Student: The target is an Arc-like DNA binding domain-containing protein from Comamonadaceae.

Target sequence: MALSHYTMSTPNTMHPKPFQVRMKAETHRWIHDQAKAQERSANWIINRVLEEARERQLAAQRPQS

Starting antibody Fv, numbered sequentially along each chain: VH: QVQLVQSGAEVKKPGSSVKVSCKASGGSVRVYFISWVRQAPGQGLEWMGWIYLLPDDTNYAQKFQGRVIITADESSNTAYMELNSLKSEDTAVYYCAKLINPFPPFPEPNDEANKDIWGQGTMVTVSS VL: DIVLTQTPLSLPVSLGDQASISCRSSQSLLHSNLENNLHWYLQKPGQSPKLLIYKVSNRASGVPDRFSGSGSGTDFTLKISRVEAEDLGVYFCSQVGPGLRTTFGAGTKLELK

Modelled complex:
């Protein structure tokens, strides 16, 4: 399931189902410390980490011309 | 290297809206927090908000909440700021900027995270 | 939001003088790496602001070593050891707060006496 506040005026929008993630205790604590520091949800923090990691990997695979 | 180029000056009447564009070159709007900052004549800098696409989110200064809409179009590599219900006190130069990345989750290559990039500014004049 | 208070608002100098500009935050910046979001900009007439000092004390690329930043907690200072003509303009401190919202100080105009 995609982000909860995404409001569509257009039909036919596909959203992935959410899933639960189990974490080591120290990683869980780190995520929540970041959420508090940035005043963002833990979900936002996790997505920022994953999206930036994904973008870095895709950029490293891009041919340099 | 990376540049932000803004649309030209605008003259508007009170009650109307303005939409300023900010096109990135040499880099991608997708990977930046793109902020909008305005400066009234003879005054200081006033942050209006940002857009980020990793993840998709916007954040607006309280003063502008409800009047400002910041968007981005990845296909044209352009960010936009729309300000509605214009008043004479909205007369200002409007800048887009890639500011220093706040709270980066990864160590950055030293140049990218610690550089800012400012557009040239767009004068918006609101007069009767 | 964190409020940044700059003093003085106007700083008249002679070339060759030492200049010192203060930025005080409404909350301590020691927690949550908020000091990493305290920066200084110089804006010359008719130009966009340019980053001068980032993360309290680091000079941006191309910034001469006569510029230095310092501070911790609530009190931050920009110093210019010997003012040159190209240093004239308005200096702003900035901060990204806990909500990822940026605030700027009101600016300090460095101008000739």
């Amino acid at each position: 399931m995609a982000l909860s506040h995404y409001t569509m005026s257009t039909p036919n929008t596909m959203h992935p189902k959410p899933f639960q993630v189990r974490m080591k205790a120290e990683t869980h604590r780190w995520i929540h410390d970041q959420a508090k520091a940035q005043e963002r949800s833990a979900n936002w923090i996790i997505n920022r980490v994953l999206e930036e990691a994904r973008e870095r990997q895709l950029a490293a695979q891009r041919p340099q011309s | 290297q990376v540049q932000l180029v803004q649309s030209g000056a605008e003259v508007k009447k009170p009650g109307s809206s303005v939409k300023v564009s900010c096109k990135a070159s040499g880099g991608s709007v997708r990977v930046y927090f793109i902020s909008w900052v305005r400066q009234a004549p003879g005054q200081g800098l006033e942050w209006m908000g940002w857009i980020y696409l990793l993840p998709d989110d916007t954040n607006y200064a309280q003063k502008f909440q409800g009047r400002v809409i910041i968007t981005a179009d990845e296909s044209s590599n352009t960010a936009y700021m729309e300000l509605n219900s214009l008043k004479s006190e909205d007369t200002a130069v409007y800048y887009c900027a890639k500011l220093i990345n706040p709270f980066p989750p990864f160590p950055e290559p030293n140049d990218e995270a610690n550089k800012d990039i400012w557009g040239q500014g767009t004068m918006v004049t609101v007069s009767s | 939001d964190i409020v940044l208070t700059q003093t003085p608002l106007s700083l008249p100098v002679s070339l060759g003088d030492q200049a010192s500009i203060s930025c005080r935050s409404s909350q301590s910046l020691l927690h949550s790496n908020l000091e990493n979001n305290l920066h200084w900009y110089l804006q010359k007439p008719g130009q966009s602001p340019k980053l001068l000092i980032y993360k309290v004390s680091n000079r941006a690329s191309g910034v001469p070593d006569r510029f230095s930043g310092s501070g911790s907690g609530t009190d931050f200072t920009l110093k210019i050891s010997r003012v040159e003509a190209e240093d004239l303009g308005v200096y702003f401190c900035s901060q990204v707060g806990p909500g990822l919202r940026t605030t700027f100080g009101a600016g300090t105009k460095l101008e000739l006496k």

Every structure and binding effect discussed here is computed, not measured.

The first variant combines VH F33M, Y52A and N59G. F33 and Y52 lie against the target's R48, Y52 hydrogen-bonds to E52, and N59 grazes R40. What happens?

Tutor: The edits are predicted to be very harmful, and no reliable bound arrangement emerges. Aromatic rings make good surfaces for an arginine, so removing them from R48 may be responsible.

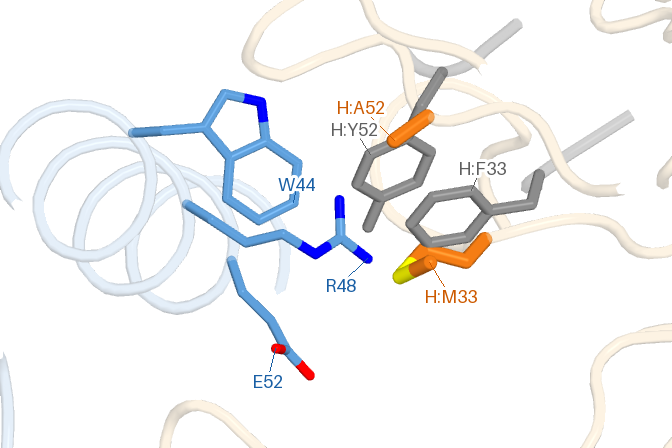
VH Y52A and F33M near target W44, R48 and E52, with old side chains gray, new ones orange and target residues blue. Throughout, dashed lines are the polar contacts of just the one model drawn; the description keeps to bonds found in a majority of the models.

Student: What about VH F33V with D57S? F33 meets R48, while D57 forms a salt bridge with R40 and both touches and hydrogen-bonds to W44.

Tutor: Predicted affinity falls steeply, with no trustworthy placement on the target. Valine lacks the ring and serine the charge, and either could matter. The starting design remains the current lead.

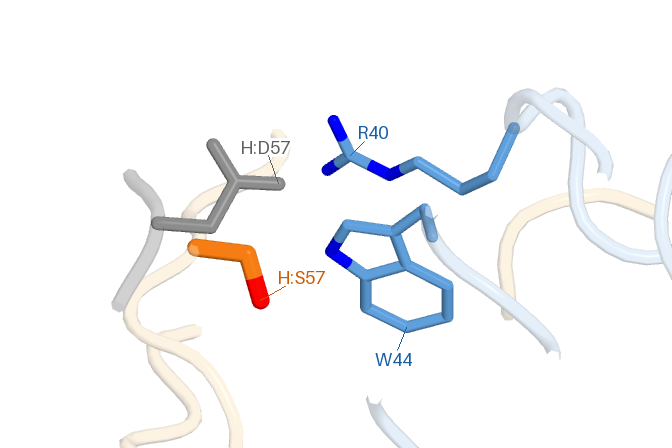
VH D57S beside target R40 and W44.

Student: And VH P55M with P105Y? P55 in CDR-H2 rests on W44, N47 and R48, and P105 in CDR-H3 on E52.

Tutor: This pair is predicted to strengthen binding and becomes the current lead. M55 keeps proline's contacts and reaches E51. Y105 lies against W30, Q34, R48 and V49, hydrogen-bonding to Q34 and Q38. Nearby, VL N33 gains a hydrogen bond to Q34 and VL L34 meets A37. The larger side chains probably cover more of the helical surface, though their contributions cannot be separated.

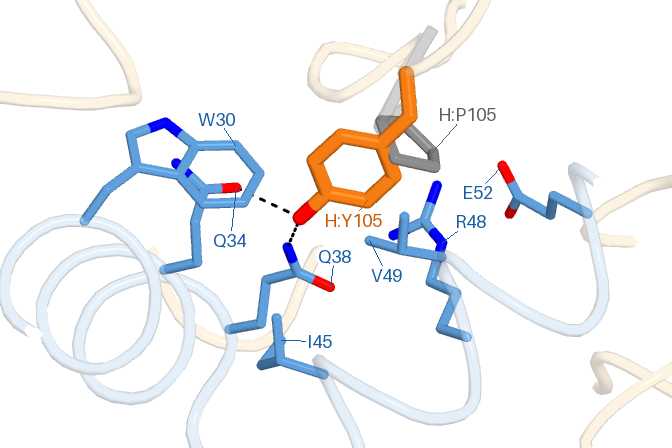
VH P105Y among target W30, Q34, Q38, R48 and V49.

Student: Now take VH N101Q with VL N33Y and V96I. N101 brushes R48, N33 hydrogen-bonds to Q34, and V96 has no lasting target contact.

Tutor: They are predicted to be harmless, but bring no gain and are not kept. Y33 settles against W30 and D33, perhaps offsetting the lost hydrogen bond. Neither Q101 nor I96 engages the target consistently.

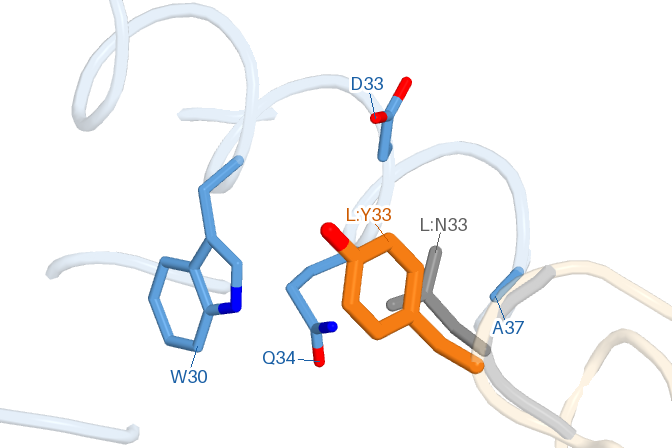
VL N33Y near target W30, D33, Q34 and A37.

Student: How do VH F33S, L54M and D57V fare? F33 sits on R48, L54 touches E51 and E52, and D57 bonds to R40 and W44.

Tutor: They are expected to hurt badly, leaving the complex without a dependable structure. Losing the ring and the acid together is a plausible cause, which obscures any effect of methionine.

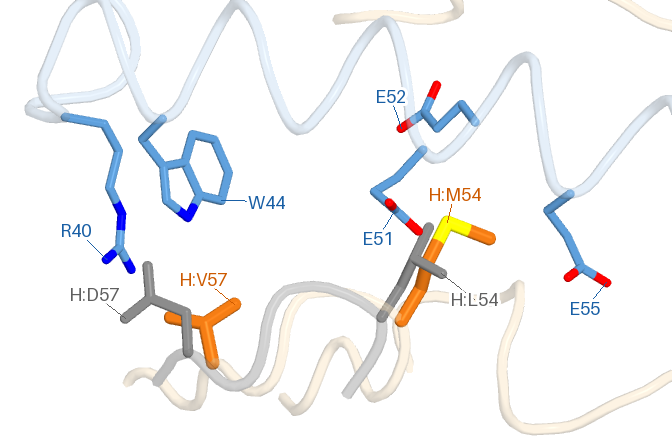
VH L54M and D57V near target R40, W44, E51 and E52.

Student: Suppose we combine VH Y52F and P107L with VL L34A. Y52 contacts R48 and hydrogen-bonds to E52, P107 skims R56, and L34 touches A37.

Tutor: The predicted effect is neutral, so the current lead stands. F52 lies on W44 and R48, and L107 meets E52, E55 and R56, with a backbone hydrogen bond to E52. A34 loses contact. Tyrosine's hydroxyl may be dispensable here, or L107 may compensate.

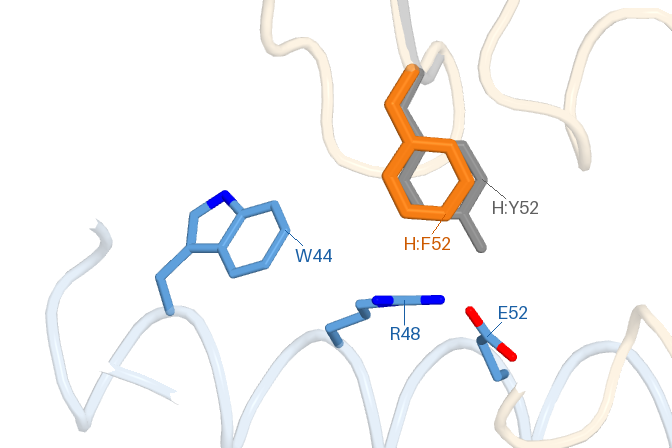
VH Y52F beside target W44, R48 and E52.

Student: What of VH N101Q with VL V56I and P98R? N101 grazes R48, V56 has no regular contact, and P98 in CDR-L3 rests on E39.

Tutor: Predicted affinity rises, and all three edits join the current lead. R98 still lies against E39, Q101 only brushes R48 and E52, and I56 stays clear. VH P107 gains a backbone hydrogen bond to R56, while VL N33 loses its bond to Q34. Positive charge near acidic E39 could help, but no new salt bridge appears, so the explanation is tentative.

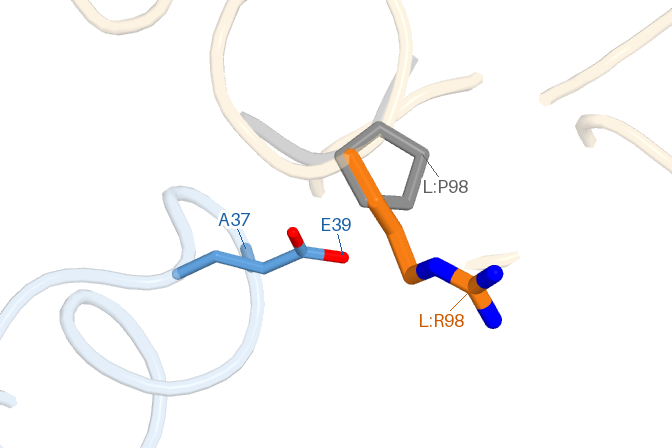
VL P98R near target A37 and E39.

Student: Consider VL N33Y, L38F and V96I. N33 now touches A37, and the others make no stable contact.

Tutor: These are expected neither to help nor to hurt, and are left behind. Y33 shifts to Q34, while F38 and I96 remain uninvolved. One contact seems simply to replace another.

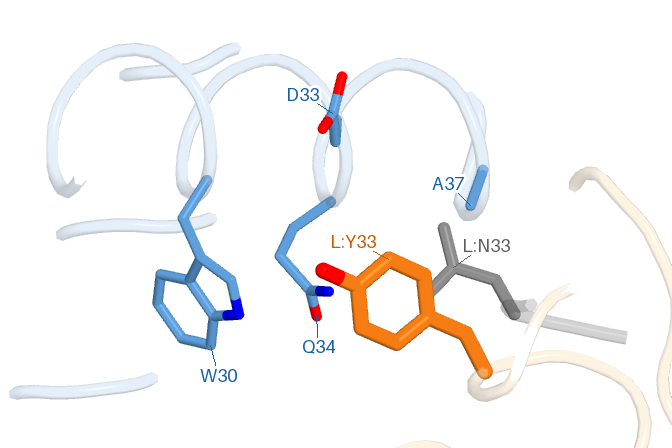
VL N33Y with target W30, D33, Q34 and A37.

Student: What if VL N33Y, at the A37 contact, accompanies VH L99F, where leucine doesn't engage the target?

Tutor: Predicted affinity holds level, and so the current lead stays. Y33 spreads across W30, D33 and Q34, while F99 finds no partner. Broader contact here evidently need not improve the prediction.

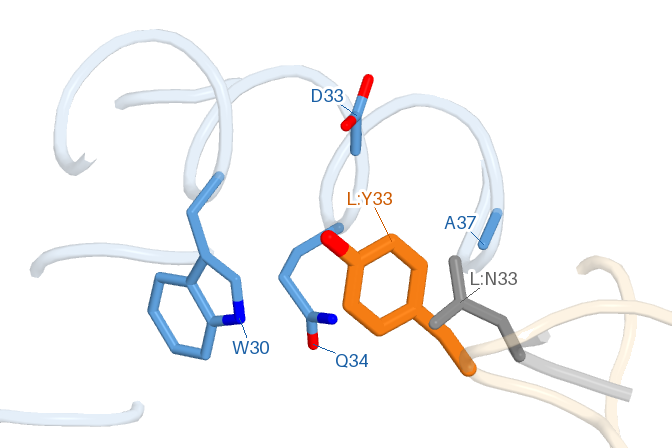
VL N33Y alongside target W30, D33, Q34 and A37.

Student: Then there is VH F33R with VL G99Y and R101Q. F33 lies on R48, G99 hydrogen-bonds to A37 backbone to backbone, and R101 forms a salt bridge with E39.

Tutor: The predicted effect is strongly negative. R33 puts positive charge beside R48, Y99 touches E39 in place of the backbone bond, and Q101 loses the salt bridge. Repulsion and the lost polar links could each contribute.

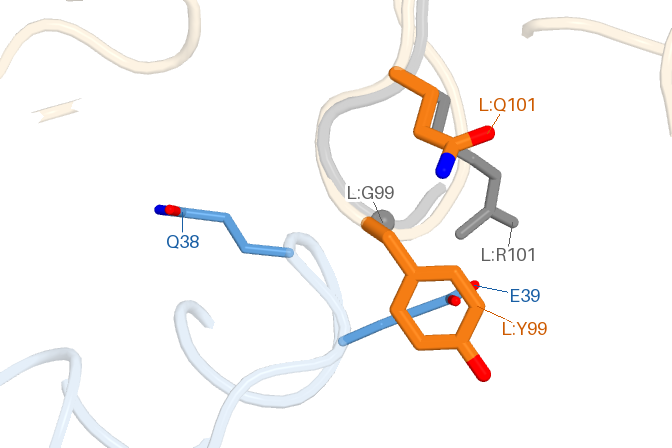
VL G99Y and R101Q near target Q38 and E39, with the old binder overlaid on the new pose.

Student: How about VH W50F and D56E with VL L100I? W50 just reaches R40, D56 has no steady partner, and L100 rests on Q38.

Tutor: They are predicted to be harmless, without displacing the current lead. Each replacement behaves like its predecessor, probably because the chemistry is so similar, although VH D57 now touches W44 without hydrogen-bonding.

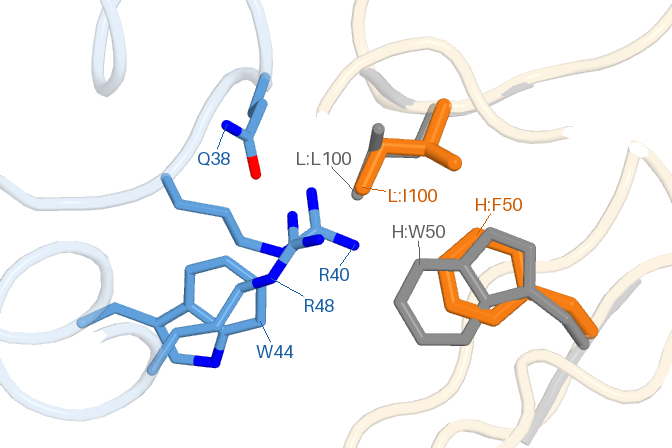
VL L100I and VH W50F near target Q38, R40, W44 and R48.

Student: What follows from VH M55Y with VL R101Y? M55 spans W44, N47, R48 and E51, and R101 pairs with E39.

Tutor: They are predicted to weaken binding greatly. Y55 retains only W44, Y101 hardly reaches E39, and VH F106 slips off V49 and E52. A rigid ring may fit less well than flexible methionine, but the missing salt bridge could equally explain it.

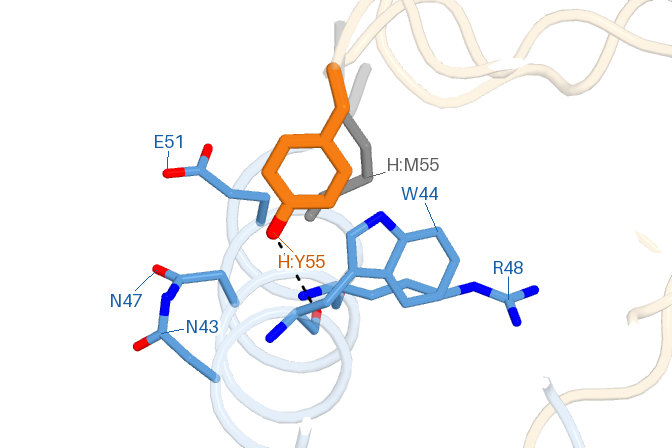
VH M55Y among target W44, N47, R48 and E51.

Student: And VH F33L, L54F and D57N? The old residues contact R48, then E51 and E52, then R40 and W44, respectively.

Tutor: Predicted affinity drops sharply, and no convincing complex forms. Leucine is hydrophobic but not aromatic, and asparagine resembles aspartate without its charge. Those properties may be needed, though the bulk of F54 could also interfere.

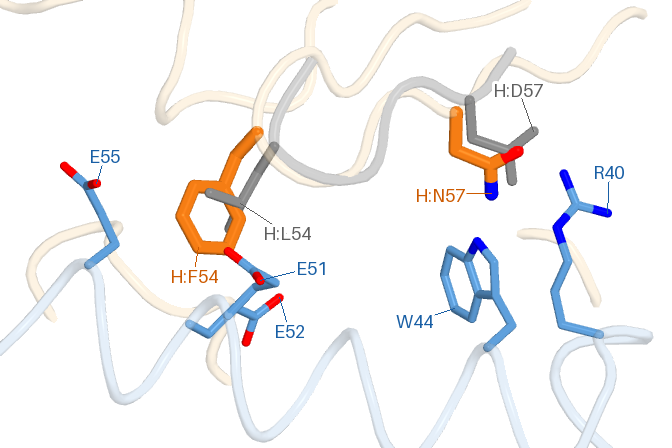
VH D57N and L54F near target R40, W44, E51 and E52, with the variant overlaid on the earlier design's pose.

Student: Take VH A113L with VL N33Y. A113 has no persistent contact, and N33 touches A37.

Tutor: The predicted effect is negligible, and neither is adopted. L113 stays uninvolved and Y33 meets W30 and D33. Tyrosine's shifting partners across variants suggest it has no snug site.

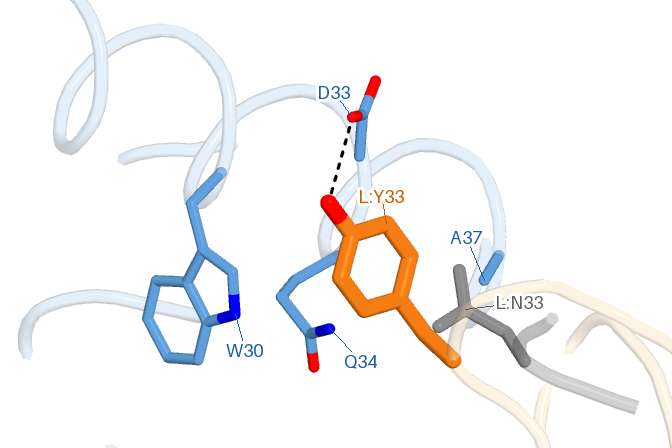
VL N33Y beside target W30, D33, Q34 and A37.

Student: What about VH F103Y, F106Y and P107K? F103 lies on A37 and Q38, and its backbone bonds to R48. F106 covers V49, E52, A53 and R56, and P107's backbone bonds to R56.

Tutor: Predicted affinity is about unchanged, so the current lead remains. Y103 preserves its contacts, suggesting room for a hydroxyl. Y106 keeps only R56 and K107 disengages, while VH P102 gains a backbone bond to R48. The contacts don't clearly explain why the losses cost so little.

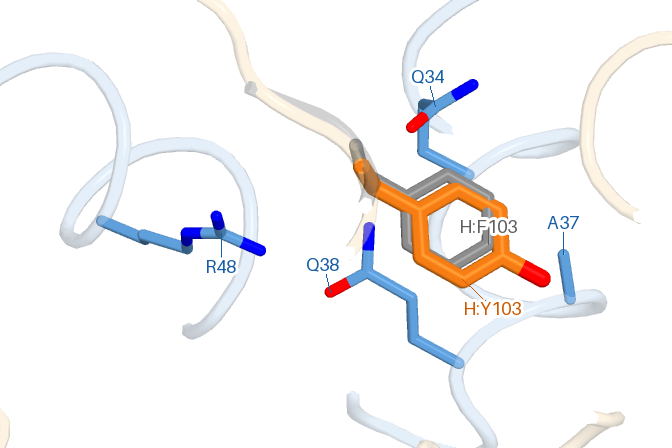
VH F103Y near target Q34, A37, Q38 and R48.

Student: Suppose VH Y105P and VL R98P restore the prolines. Y105 touches W30, Q34, R48 and V49 and hydrogen-bonds to Q34 and Q38, while R98 meets E39.

Tutor: That is expected to hurt. P105 contacts R48, V49 and E52 but misses W30 and the glutamines, and P98 only skims A37 and E39. At least one of the longer side chains appears to be useful.

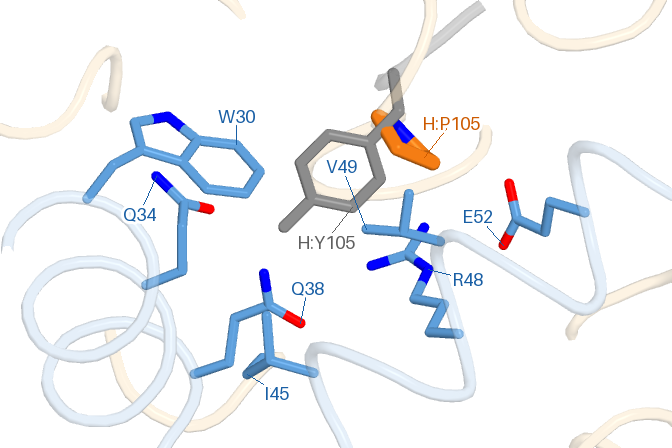
VH Y105P among target W30, Q34, Q38, R48, V49 and E52.

Student: And VH Y105T with VL R98K and G99S? Y105 reaches across to W30 and the glutamines, R98 touches E39, and G99 bonds to A37's backbone.

Tutor: This is predicted to be very harmful. T105 keeps R48 and V49 and hydrogen-bonds to E52, while K98 only grazes A37 and E39. S99 bonds to E39 instead of A37, and VL R101 loses its salt bridge. Threonine's short reach and a disturbed CDR-L3 may both matter.

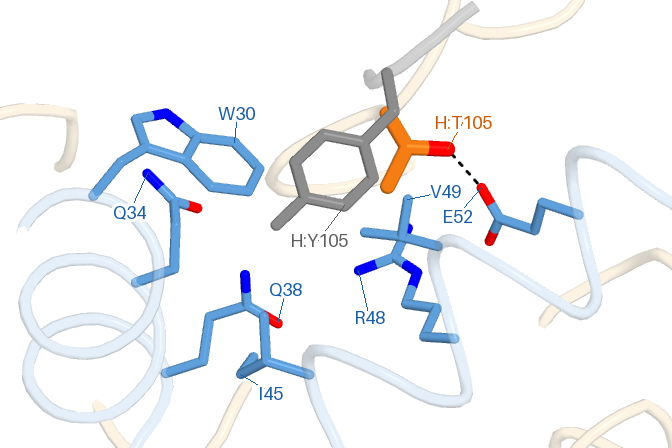
VH Y105T among target W30, Q34, Q38, R48, V49 and E52.

Student: What happens with VH V31F, D56E and Y105F? V31 rests on E55, D56 lacks a regular contact, and Y105 adds hydrogen bonds with Q34 and Q38 to its ring contacts.

Tutor: The predicted effect is large and negative. F105 keeps the ring contacts but loses the hydrogen bonds. F31 spreads over E52, E55 and R56, VH Y52 loses its bond to E52, and E56 remains unengaged. D56E was tolerated earlier, so the missing hydroxyl or the bulkier F31 is the likelier cause.

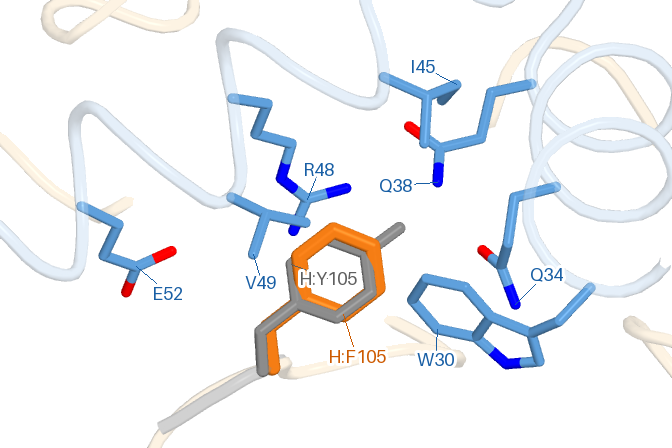
VH Y105F among target W30, Q34, Q38, R48 and V49.

Student: Which design is best overall, and what does this target want?

Tutor: The current lead, carrying VH P55M, N101Q and P105Y and VL V56I and P98R. It is predicted to bind far better than the start, with moderate confidence in its interface.

Final sequence: VH: QVQLVQSGAEVKKPGSSVKVSCKASGGSVRVYFISWVRQAPGQGLEWMGWIYLLMDDTNYAQKFQGRVIITADESSNTAYMELNSLKSEDTAVYYCAKLIQPFPYFPEPNDEANKDIWGQGTMVTVSS VL: DIVLTQTPLSLPVSLGDQASISCRSSQSLLHSNLENNLHWYLQKPGQSPKLLIYKISNRASGVPDRFSGSGSGTDFTLKISRVEAEDLGVYFCSQVGRGLRTTFGAGTKLELK

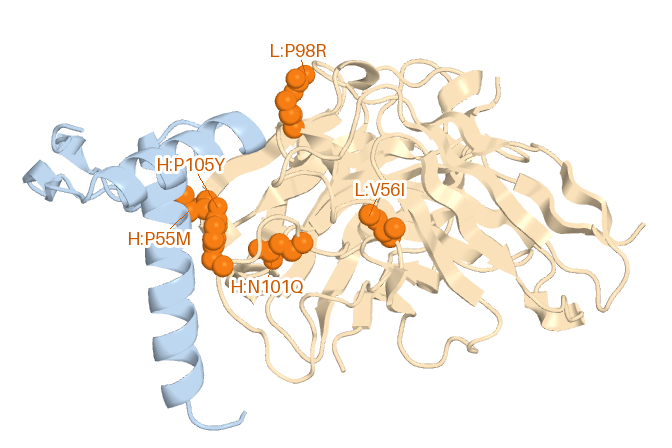
The final complex, with the target pale blue, the binder pale orange and side chains that differ from the start as orange spheres.

The predictions favor aromatic rings at VH 33 and 52 against the target's R48, flexible methionine at VH 55 along W44 to E51, and tyrosine at VH 105, reaching W30 and hydrogen-bonding to Q34 and Q38. Rings at VH 103 and 106 extend that coverage. They also favor complementary charges, with VH D57 facing R40 and VL R98 and R101 beside E39, and glycine at VL 99 for the backbone bond to A37.

Enlarging VL 33 or residues away from the target offers little predicted gain. Since edits came in groups, individual attributions remain inferences, but the predictions argue against placing positive charge beside R48, removing the VH F33 ring, neutralizing VH D57 or VL R101, and shrinking VH Y105.